The target was the DUF309 domain-containing protein from Marinococcus halophilus.

Target sequence: MYPDAYILFLVEFHSTRDYFECHEILEDHWKETPSGKRDPVWPGLIQIAVGLYHERRGNLTGASKCLRNAFSILEPLPLRLQELGLDAERLALRIQKQLDHLGEPYQDMNLPIMDSGLEAQCQHLCEKKNMRWLQASPLEDTDLVHKHVLRDRSDIVHERDKQLRIRAKQRRSRHP

Starting minibinder sequence: SDEELEELLEELEEALEEFLRKQGKSEETVEAAVDYLWSRARKHGKSADDLIDTPGFVAAMYI

Predicted structure:
């Protein structure tokens, strides 16, 4: 009934609170569809996750921009949100509440799931993964909060270091 | 062609760098964003349409 990526997004969003991962999950899903047929609901949900990511790390300007974008994208899509098992009216109110409280101590937003079957699927997946449904953000986890700059770039760094070693070896060969 | 897509990606990289620098982001953040742009492009970007959208998603994460 629901796309696997959407269920995984909901699980990460409400368990690990890894909003960087949330945006990748839905961006990947959104791009699986040909460009002319892409569903705007996914960018809208992505903007919620990215907005919370910025708020949690103290970037209130970025948070405001992303949450306003989410509201603008999702406001005209109440039937599509209902098809995804979400309470569209409550979601709009929760986005506005988050915007209104920017600058206050960070509080997690939960998406208003109205389909009990969807929520049960999410809870079941959490159990399989040893995750806790509706877990609070681990605000002390620096690697999670700042993942955009702290993520593993080792493949790119390794290739750069390899090229530097090749160039150094070539210089020694040309100037014996 | 692959050459045209790589040229587009290089142009998008320069635009992303300029945008983030104008937003006052550190060179470390700009480098991370560029690395991320190329990583996402390698995963998805086999068409100009996919590449065109990628900098926007990266900018949203790194702003």

All structures and effects on binding were computed, and none was tested by experiment.

With Y36A+Y62L in round 1, the binder was predicted to grip the target far worse. Binder Tyr36 had lain against target Phe20, His23, Glu24 and Arg151, hydrogen bonding to His23 and Glu24, while binder Tyr62 had hydrogen bonded to target Arg151 and the His148 backbone. Alanine and leucine offered neither ring nor hydroxyl, which may explain why the variant could not be placed reliably. The starting design remained the current lead.

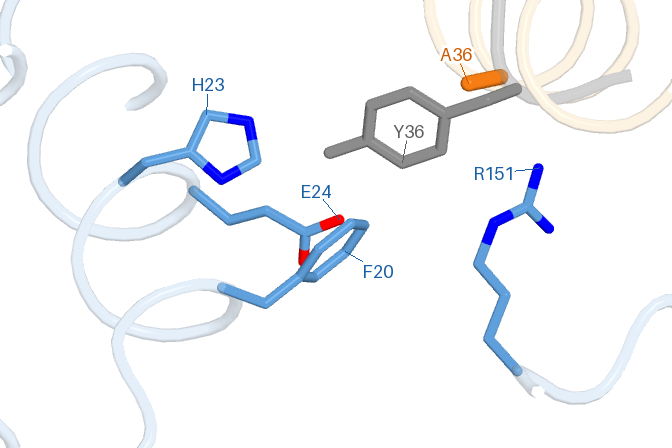
Y36A overlaid on the earlier pose, with the old side chain gray, the new one orange, and target Phe20, His23, Glu24 and Arg151 blue. These views use one predicted model apiece and draw its polar contacts as dashes; only those that persist from model to model count as bonds in the text.

In round 2, the expected effect of R40K+M61L on affinity was detrimental. Binder Lys40 kept the arginine's salt bridges to target Glu27 and Asp28 and also paired with Glu24. Binder Leu61 still touched target Phe20, His23 and Val50 but missed Tyr53, and binder Tyr36 lost its hydrogen bond to target His23. These mixed changes did not single out a cause.

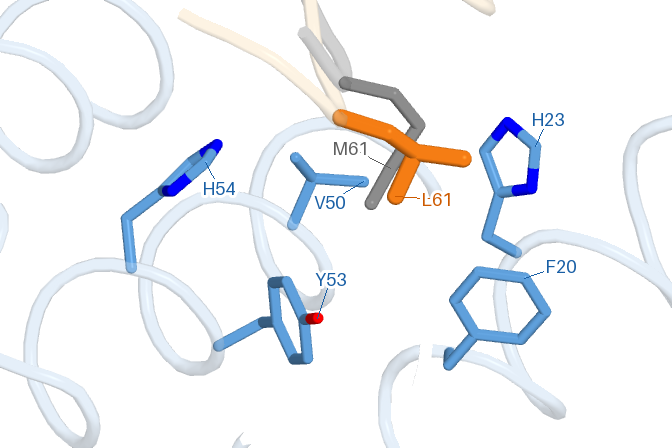
M61L among target Phe20, His23, Val50, Tyr53 and His54.

In silico, E31L+M61K in round 3 lowered affinity sharply, leaving no dependable pose. Binder Glu31 had only grazed target Arg153, whereas binder Met61 had nestled among target Phe20, His23, Val50 and Tyr53. Putting a charged lysine in that largely nonpolar pocket was a plausible cost, although neither edit was tested alone.

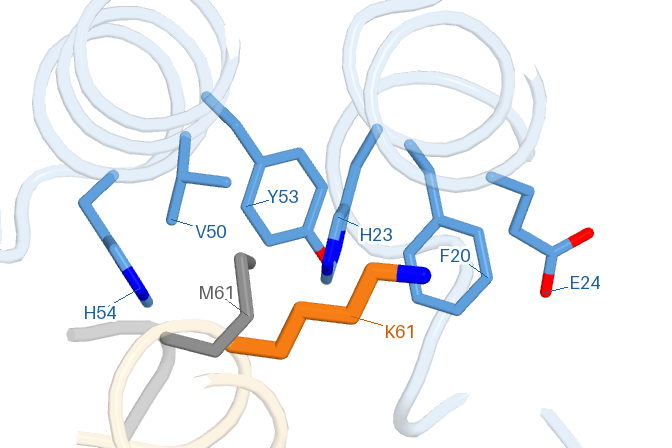
M61K with target Phe20, His23, Val50 and Tyr53.

Once E10Y+K22E+I63Q was introduced in round 4, the modeled interaction weakened greatly, and the binder's position became uncertain. Its terminal Ile63 had rested on target Lys65 and hydrogen bonded through its backbone to target Asn59. Binder Glu10 and Lys22, in helix 1, had made no lasting contact, and the source of the loss was unclear.

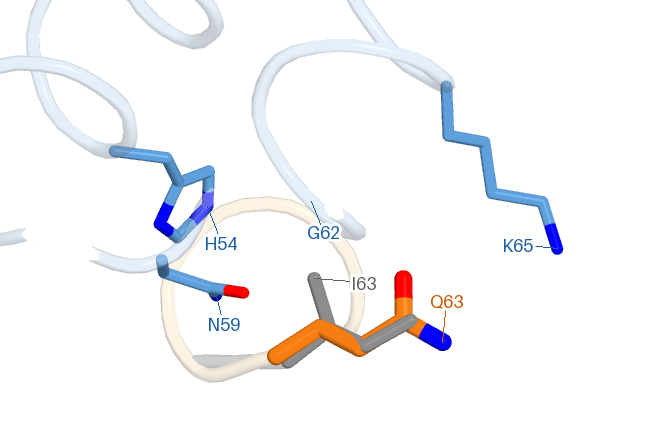
I63Q overlaid on the earlier pose, near target His54, Asn59, Gly62 and Lys65.

For E31L+Y36W in round 5, predicted target engagement was much reduced relative to the current lead. No reliable complex emerged. Binder Glu31 had been peripheral, so the likelier problem lay at binder position 36, where bulkier tryptophan probably could not reproduce tyrosine's fit and hydrogen bonds to target His23 and Glu24. Still, E31L had also been present in round 3 and could not be cleared.

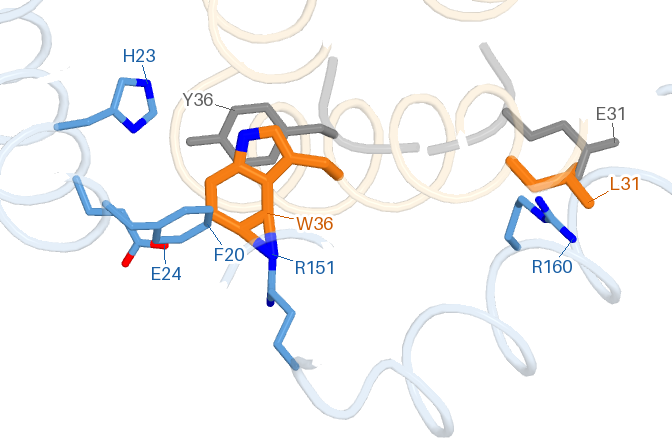
E31L+Y36W with target Phe20, His23, Glu24, Arg151 and Arg160.

With E10Y+W38Y+M61I in round 6, the binder was predicted to grip the target better. Binder Ile61 retained target Phe20, His23 and Val50, traded Tyr53 for His148, and hydrogen bonded through its backbone to His54. At previously idle positions, binder Tyr10 met target Ala168, Lys169 and Arg172, and binder Tyr38 met target Asp161 and Arg165. Binder Glu3 and Glu6 also engaged this region, the latter through a salt bridge to target Arg167. Either the broader interface or the repacked pocket could have helped, and the variant became the current lead.

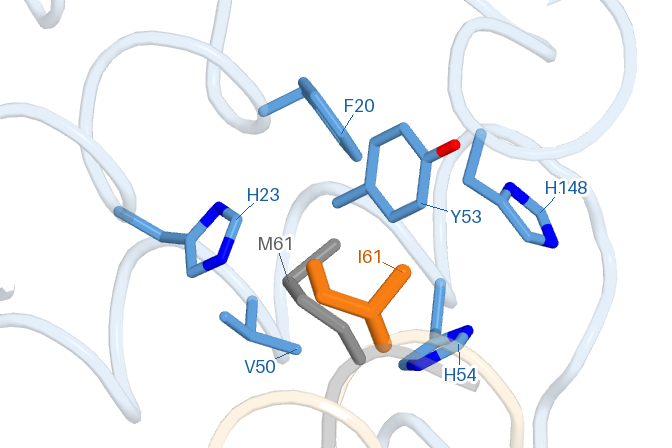
M61I among target Phe20, His23, Val50, Tyr53, His54 and His148.

In round 7, the computed effect of R40N+Y62N on affinity was severely detrimental, and no trustworthy pose remained. Binder Arg40 had formed salt bridges with target Glu24, Glu27 and Asp28, and binder Tyr62 had held target His148. Short, neutral asparagine probably replaced neither the arginine's charge nor the tyrosine's reach.

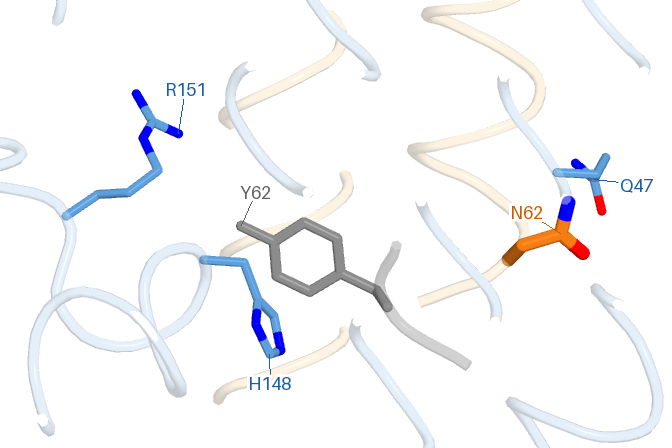
Y62N overlaid on the earlier pose, near target Gln47, His148 and Arg151.

In silico, D49E+Y62H in round 8 lowered affinity greatly, and the bound arrangement was unresolved. Binder Asp49 had hydrogen bonded to target Ser35, a contact that a longer side chain might have disturbed. Histidine kept a ring at binder position 62 but may have fallen short of the target His148 backbone.

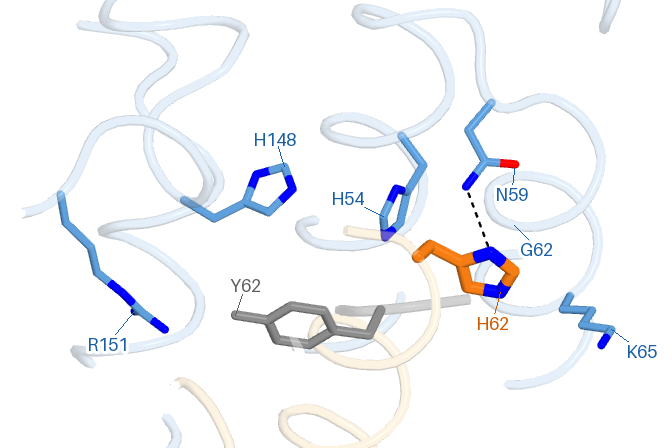
Y62H with target His54, Asn59, Lys65, His148 and Arg151.

Once E7K+I63V was introduced in round 9, the predicted interaction weakened markedly. Binder Lys7 gave up the glutamate's salt bridge to target Arg171 and lay against Arg172, while binder Glu13 lost its pairing with target Arg165. Binder Val63 kept the backbone bond to target Asn59 but left Gly62 and Lys65 for His54. Reversing a charge beside an arginine-rich stretch plausibly hurt, as might the smaller terminal side chain.

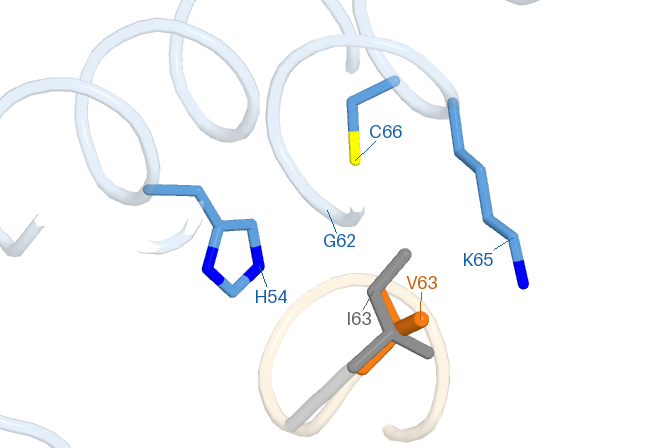
I63V beside target His54, Gly62, Lys65 and Cys66.

For P55F+I63Q in round 10, modeled target engagement improved, and both edits joined the current lead. Binder Gln63 touched target His54 and Gly62, and its backbone hydrogen bonded to Arg57 as well as Asn59. Binder position 55 had no persistent contact before or after. Elsewhere, binder Ile61 reached target Tyr53 and binder Glu31 paired with target Arg153, although helix 1 shed some contacts. E10Y and I63Q had now each appeared in a favored design, suggesting that K22E or the particular combination had caused the loss in round 4.

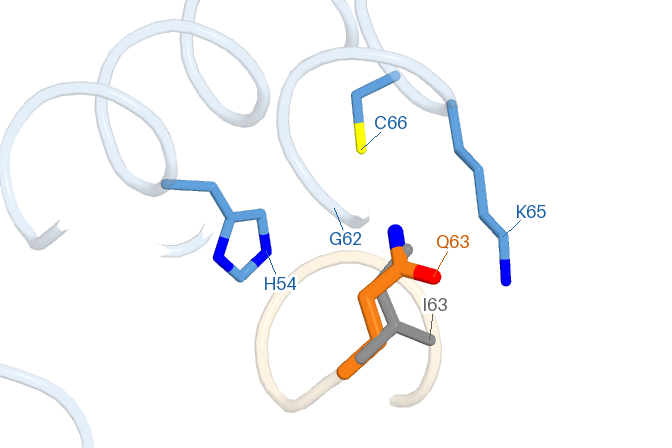
I63Q beside target His54, Gly62, Lys65 and Cys66.

With E17Y+Y36F in round 11, the binder was expected to grip the target far worse, and it found no convincing placement. Binder Glu17 had lain outside the interface. Phenylalanine preserved the ring of binder Tyr36 but removed its hydroxyl, suggesting that the hydrogen bonds to target His23 and Glu24 mattered, though an effect of E17Y remained possible.

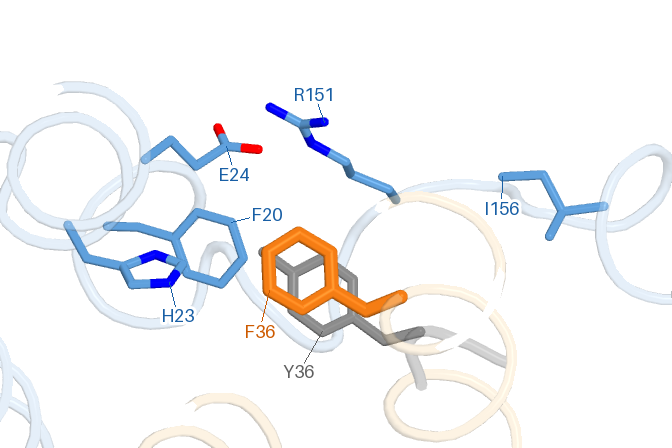
Y36F with target Phe20, His23, Glu24, Arg151 and Ile156.

In round 12, the predicted effect of Q23F+Y62D on affinity was strongly detrimental, again without a credible pose. Binder Gln23 had only brushed target Lys65. Like the earlier replacements of binder Tyr62, aspartate probably could not both cover target His148 and reach its backbone.

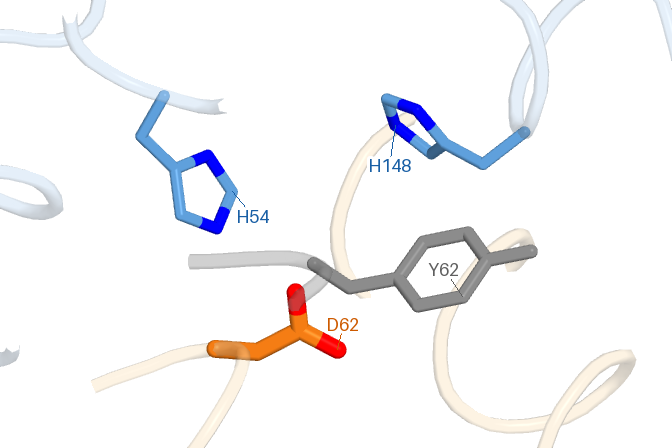
Y62D near target His54 and His148.

In silico, D35L+D53R in round 13 lowered affinity. Binder Leu35 spread over target Arg153, Ile156, Val157 and Arg160 but forfeited the aspartate's salt bridges to those arginines. Binder Arg53 stayed on target Trp30, yet put a positive charge beside target Arg38, formerly a salt-bridge partner. The extra packing apparently did not repay the poorer match of charges.

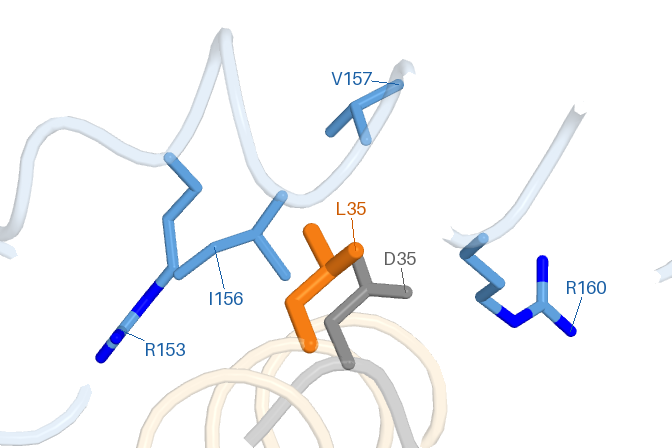
D35L against target Arg153, Ile156, Val157 and Arg160.

Once H44Y+D50E+I61F was introduced in round 14, the computed interaction weakened greatly. Binder Tyr44 preserved the histidine's contacts with target Asp28 and Lys31, but binder Glu50 lost the salt bridge to target Arg38, as did binder Glu31 with target Arg153. Binder Phe61 additionally touched target Tyr19, His23 and His148. More contact need not have meant a better fit: the ring may have crowded the pocket, or the lost charge pairs may have dominated.

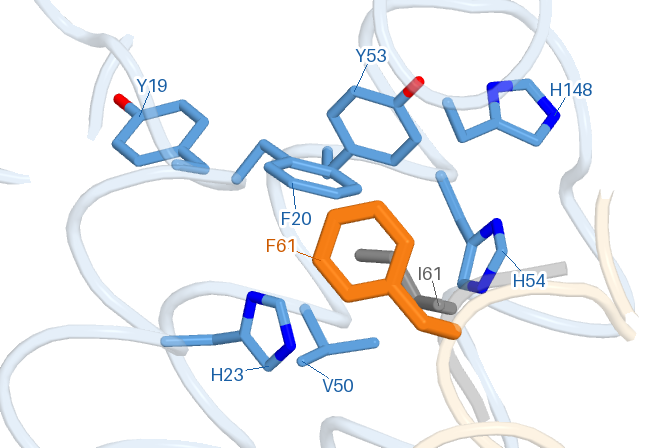
I61F among target Tyr19, Phe20, His23, Val50, Tyr53 and His148.

For L9F+E28K+E31R in round 15, predicted target engagement was comparable to that of the current lead, which was retained. Binder position 9 stayed out of contact, and position 28 stayed marginal. Binder Arg31 abandoned the glutamate's salt bridge to target Arg153, so that pairing appeared dispensable.

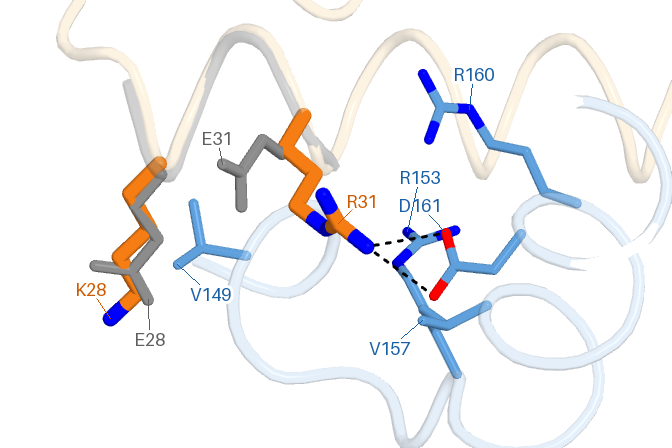
E28K+E31R near target Val149, Arg153, Val157, Arg160 and Asp161.

With D35E+R42N+D50I in round 16, the binder was predicted to grip the target worse. Binder Glu35 maintained the salt bridges to target Arg153 and Arg160. However, binder Asn42 offered target Glu159 only a hydrogen bond in place of a salt bridge, and binder Ile50 leaned on target Lys31 instead of pairing with Arg38. The removed charges were the likelier cost.

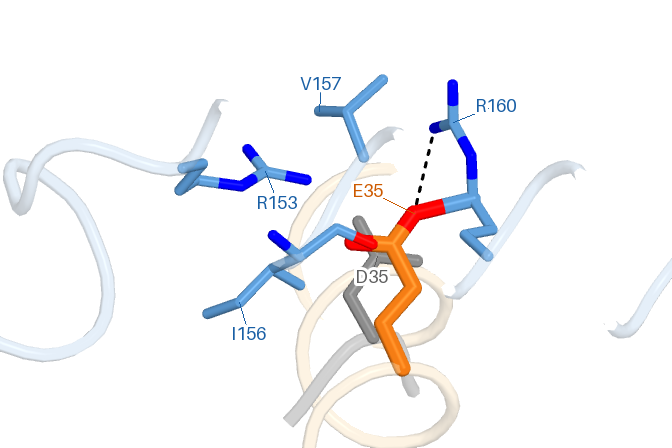
D35E against target Arg153, Ile156, Val157 and Arg160.

In round 17, the expected effect of E3D+R40Y on affinity was highly detrimental. Binder Tyr40 hydrogen bonded to target Glu27 and Asp28 but could not offset their negative charge as arginine had. The shorter binder Asp3 also lost a salt bridge to target Arg174. As in round 7, a neutral residue seemed poorly suited to the acidic patch.

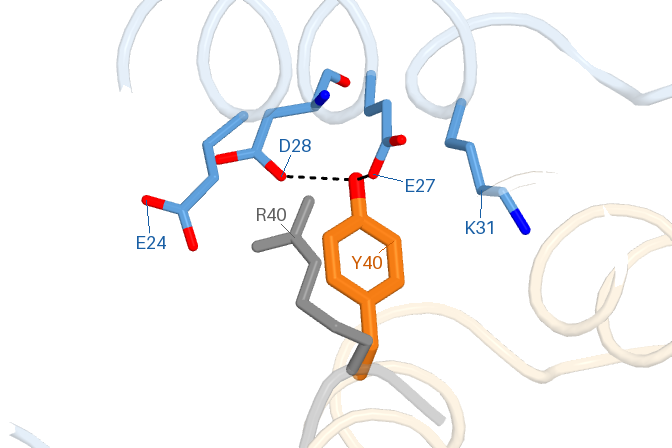
R40Y facing target Glu24, Glu27, Asp28 and Lys31.

In silico, Y38H+S39L in round 18 left affinity about the same, and neither edit was kept. Binder Tyr38 no longer had a stable contact in the current lead, and histidine made none. Binder Leu39 settled on target Ile156, which serine had scarcely reached, without evident net benefit.

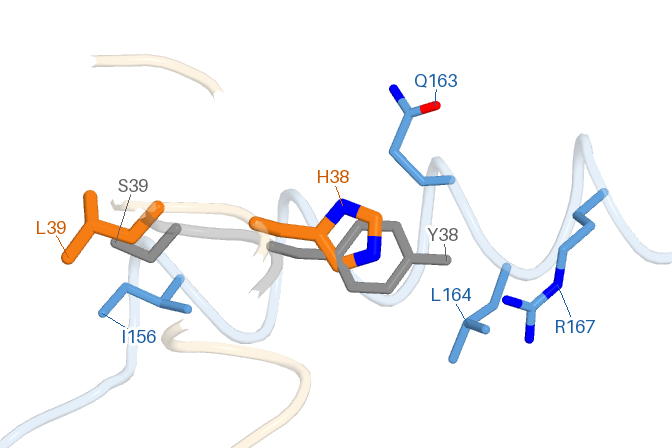
Y38H+S39L near target Ile156, Gln163, Leu164 and Arg167.

Once E13I+A33G was introduced in round 19, the modeled interaction strengthened, and the variant became the current lead. Neither new residue consistently touched the target, and the salt bridges from binder Glu13 to target Arg160 and from binder Glu31 to target Arg153 disappeared. However, binder Thr29 and Ala32 now met target Val149, and binder Tyr36 pressed against target Glu24. Helix 2 may have seated more closely, an indirect effect attributable to neither edit alone.

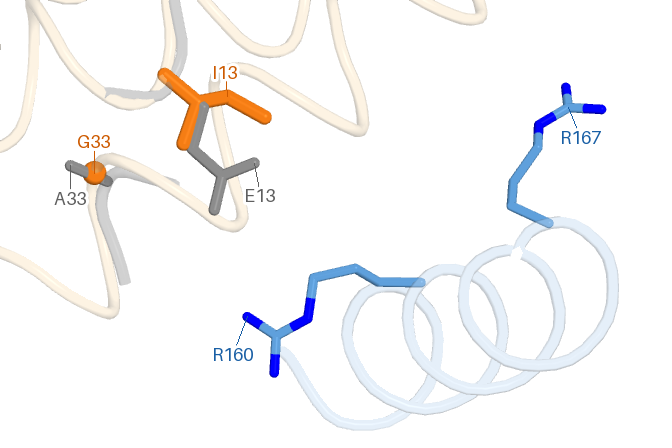
E13I+A33G with target Arg160 and Arg167.

This last design was the best overall. It carried E10Y+E13I+A33G+W38Y+P55F+M61I+I63Q and was predicted, with a confidently modeled interface, to bind far better than the starting design.

Final sequence: SDEELEELLYELIEALEEFLRKQGKSEETVEAGVDYLYSRARKHGKSADDLIDTFGFVAAIYQ

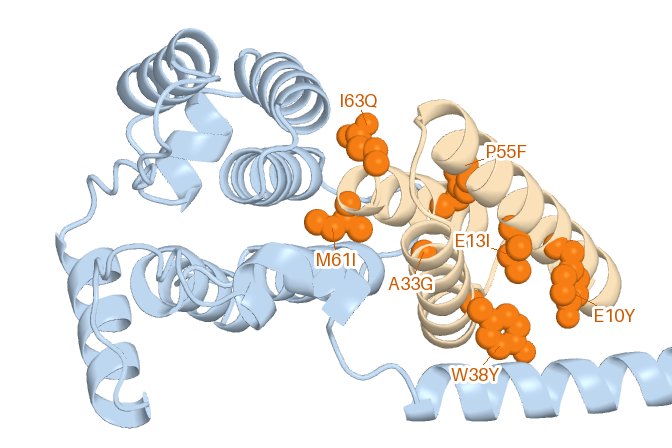
The whole final complex, with the target pale blue, the binder pale orange, and side chains that differed from the start as orange spheres.

The predictions favored an aromatic and nonpolar center on binder helices 2 and 3. Binder Tyr36 supplied a ring and hydroxyl for target Phe20, His23 and Glu24, and binder Tyr62 did likewise for target His148. Every variant replacing either fared far worse, although each carried another edit. At binder position 61, the best design placed isoleucine against target Phe20, Val50 and Tyr53, whereas variants with leucine, lysine or phenylalanine lost ground. Binder Phe57, never edited, lay against target Trp30 and Ile46, and binder Gln63 sat against target His54 with its backbone bonded to Arg57 and Asn59.

Around that center, the predictions favored complementary charges: binder Arg40 facing target Glu27 and Asp28, binder Arg42 facing target Glu159, an acid at binder position 35 facing target Arg153 and Arg160, and binder Asp50 and Asp53 facing target Arg38. They disfavored designs that neutralized or reversed these charges, even in exchange for more packing, or that disturbed the central tyrosines. The periphery left more room for change, with binder positions 9, 28, 38 and 39 accepting the edits tried at little predicted cost.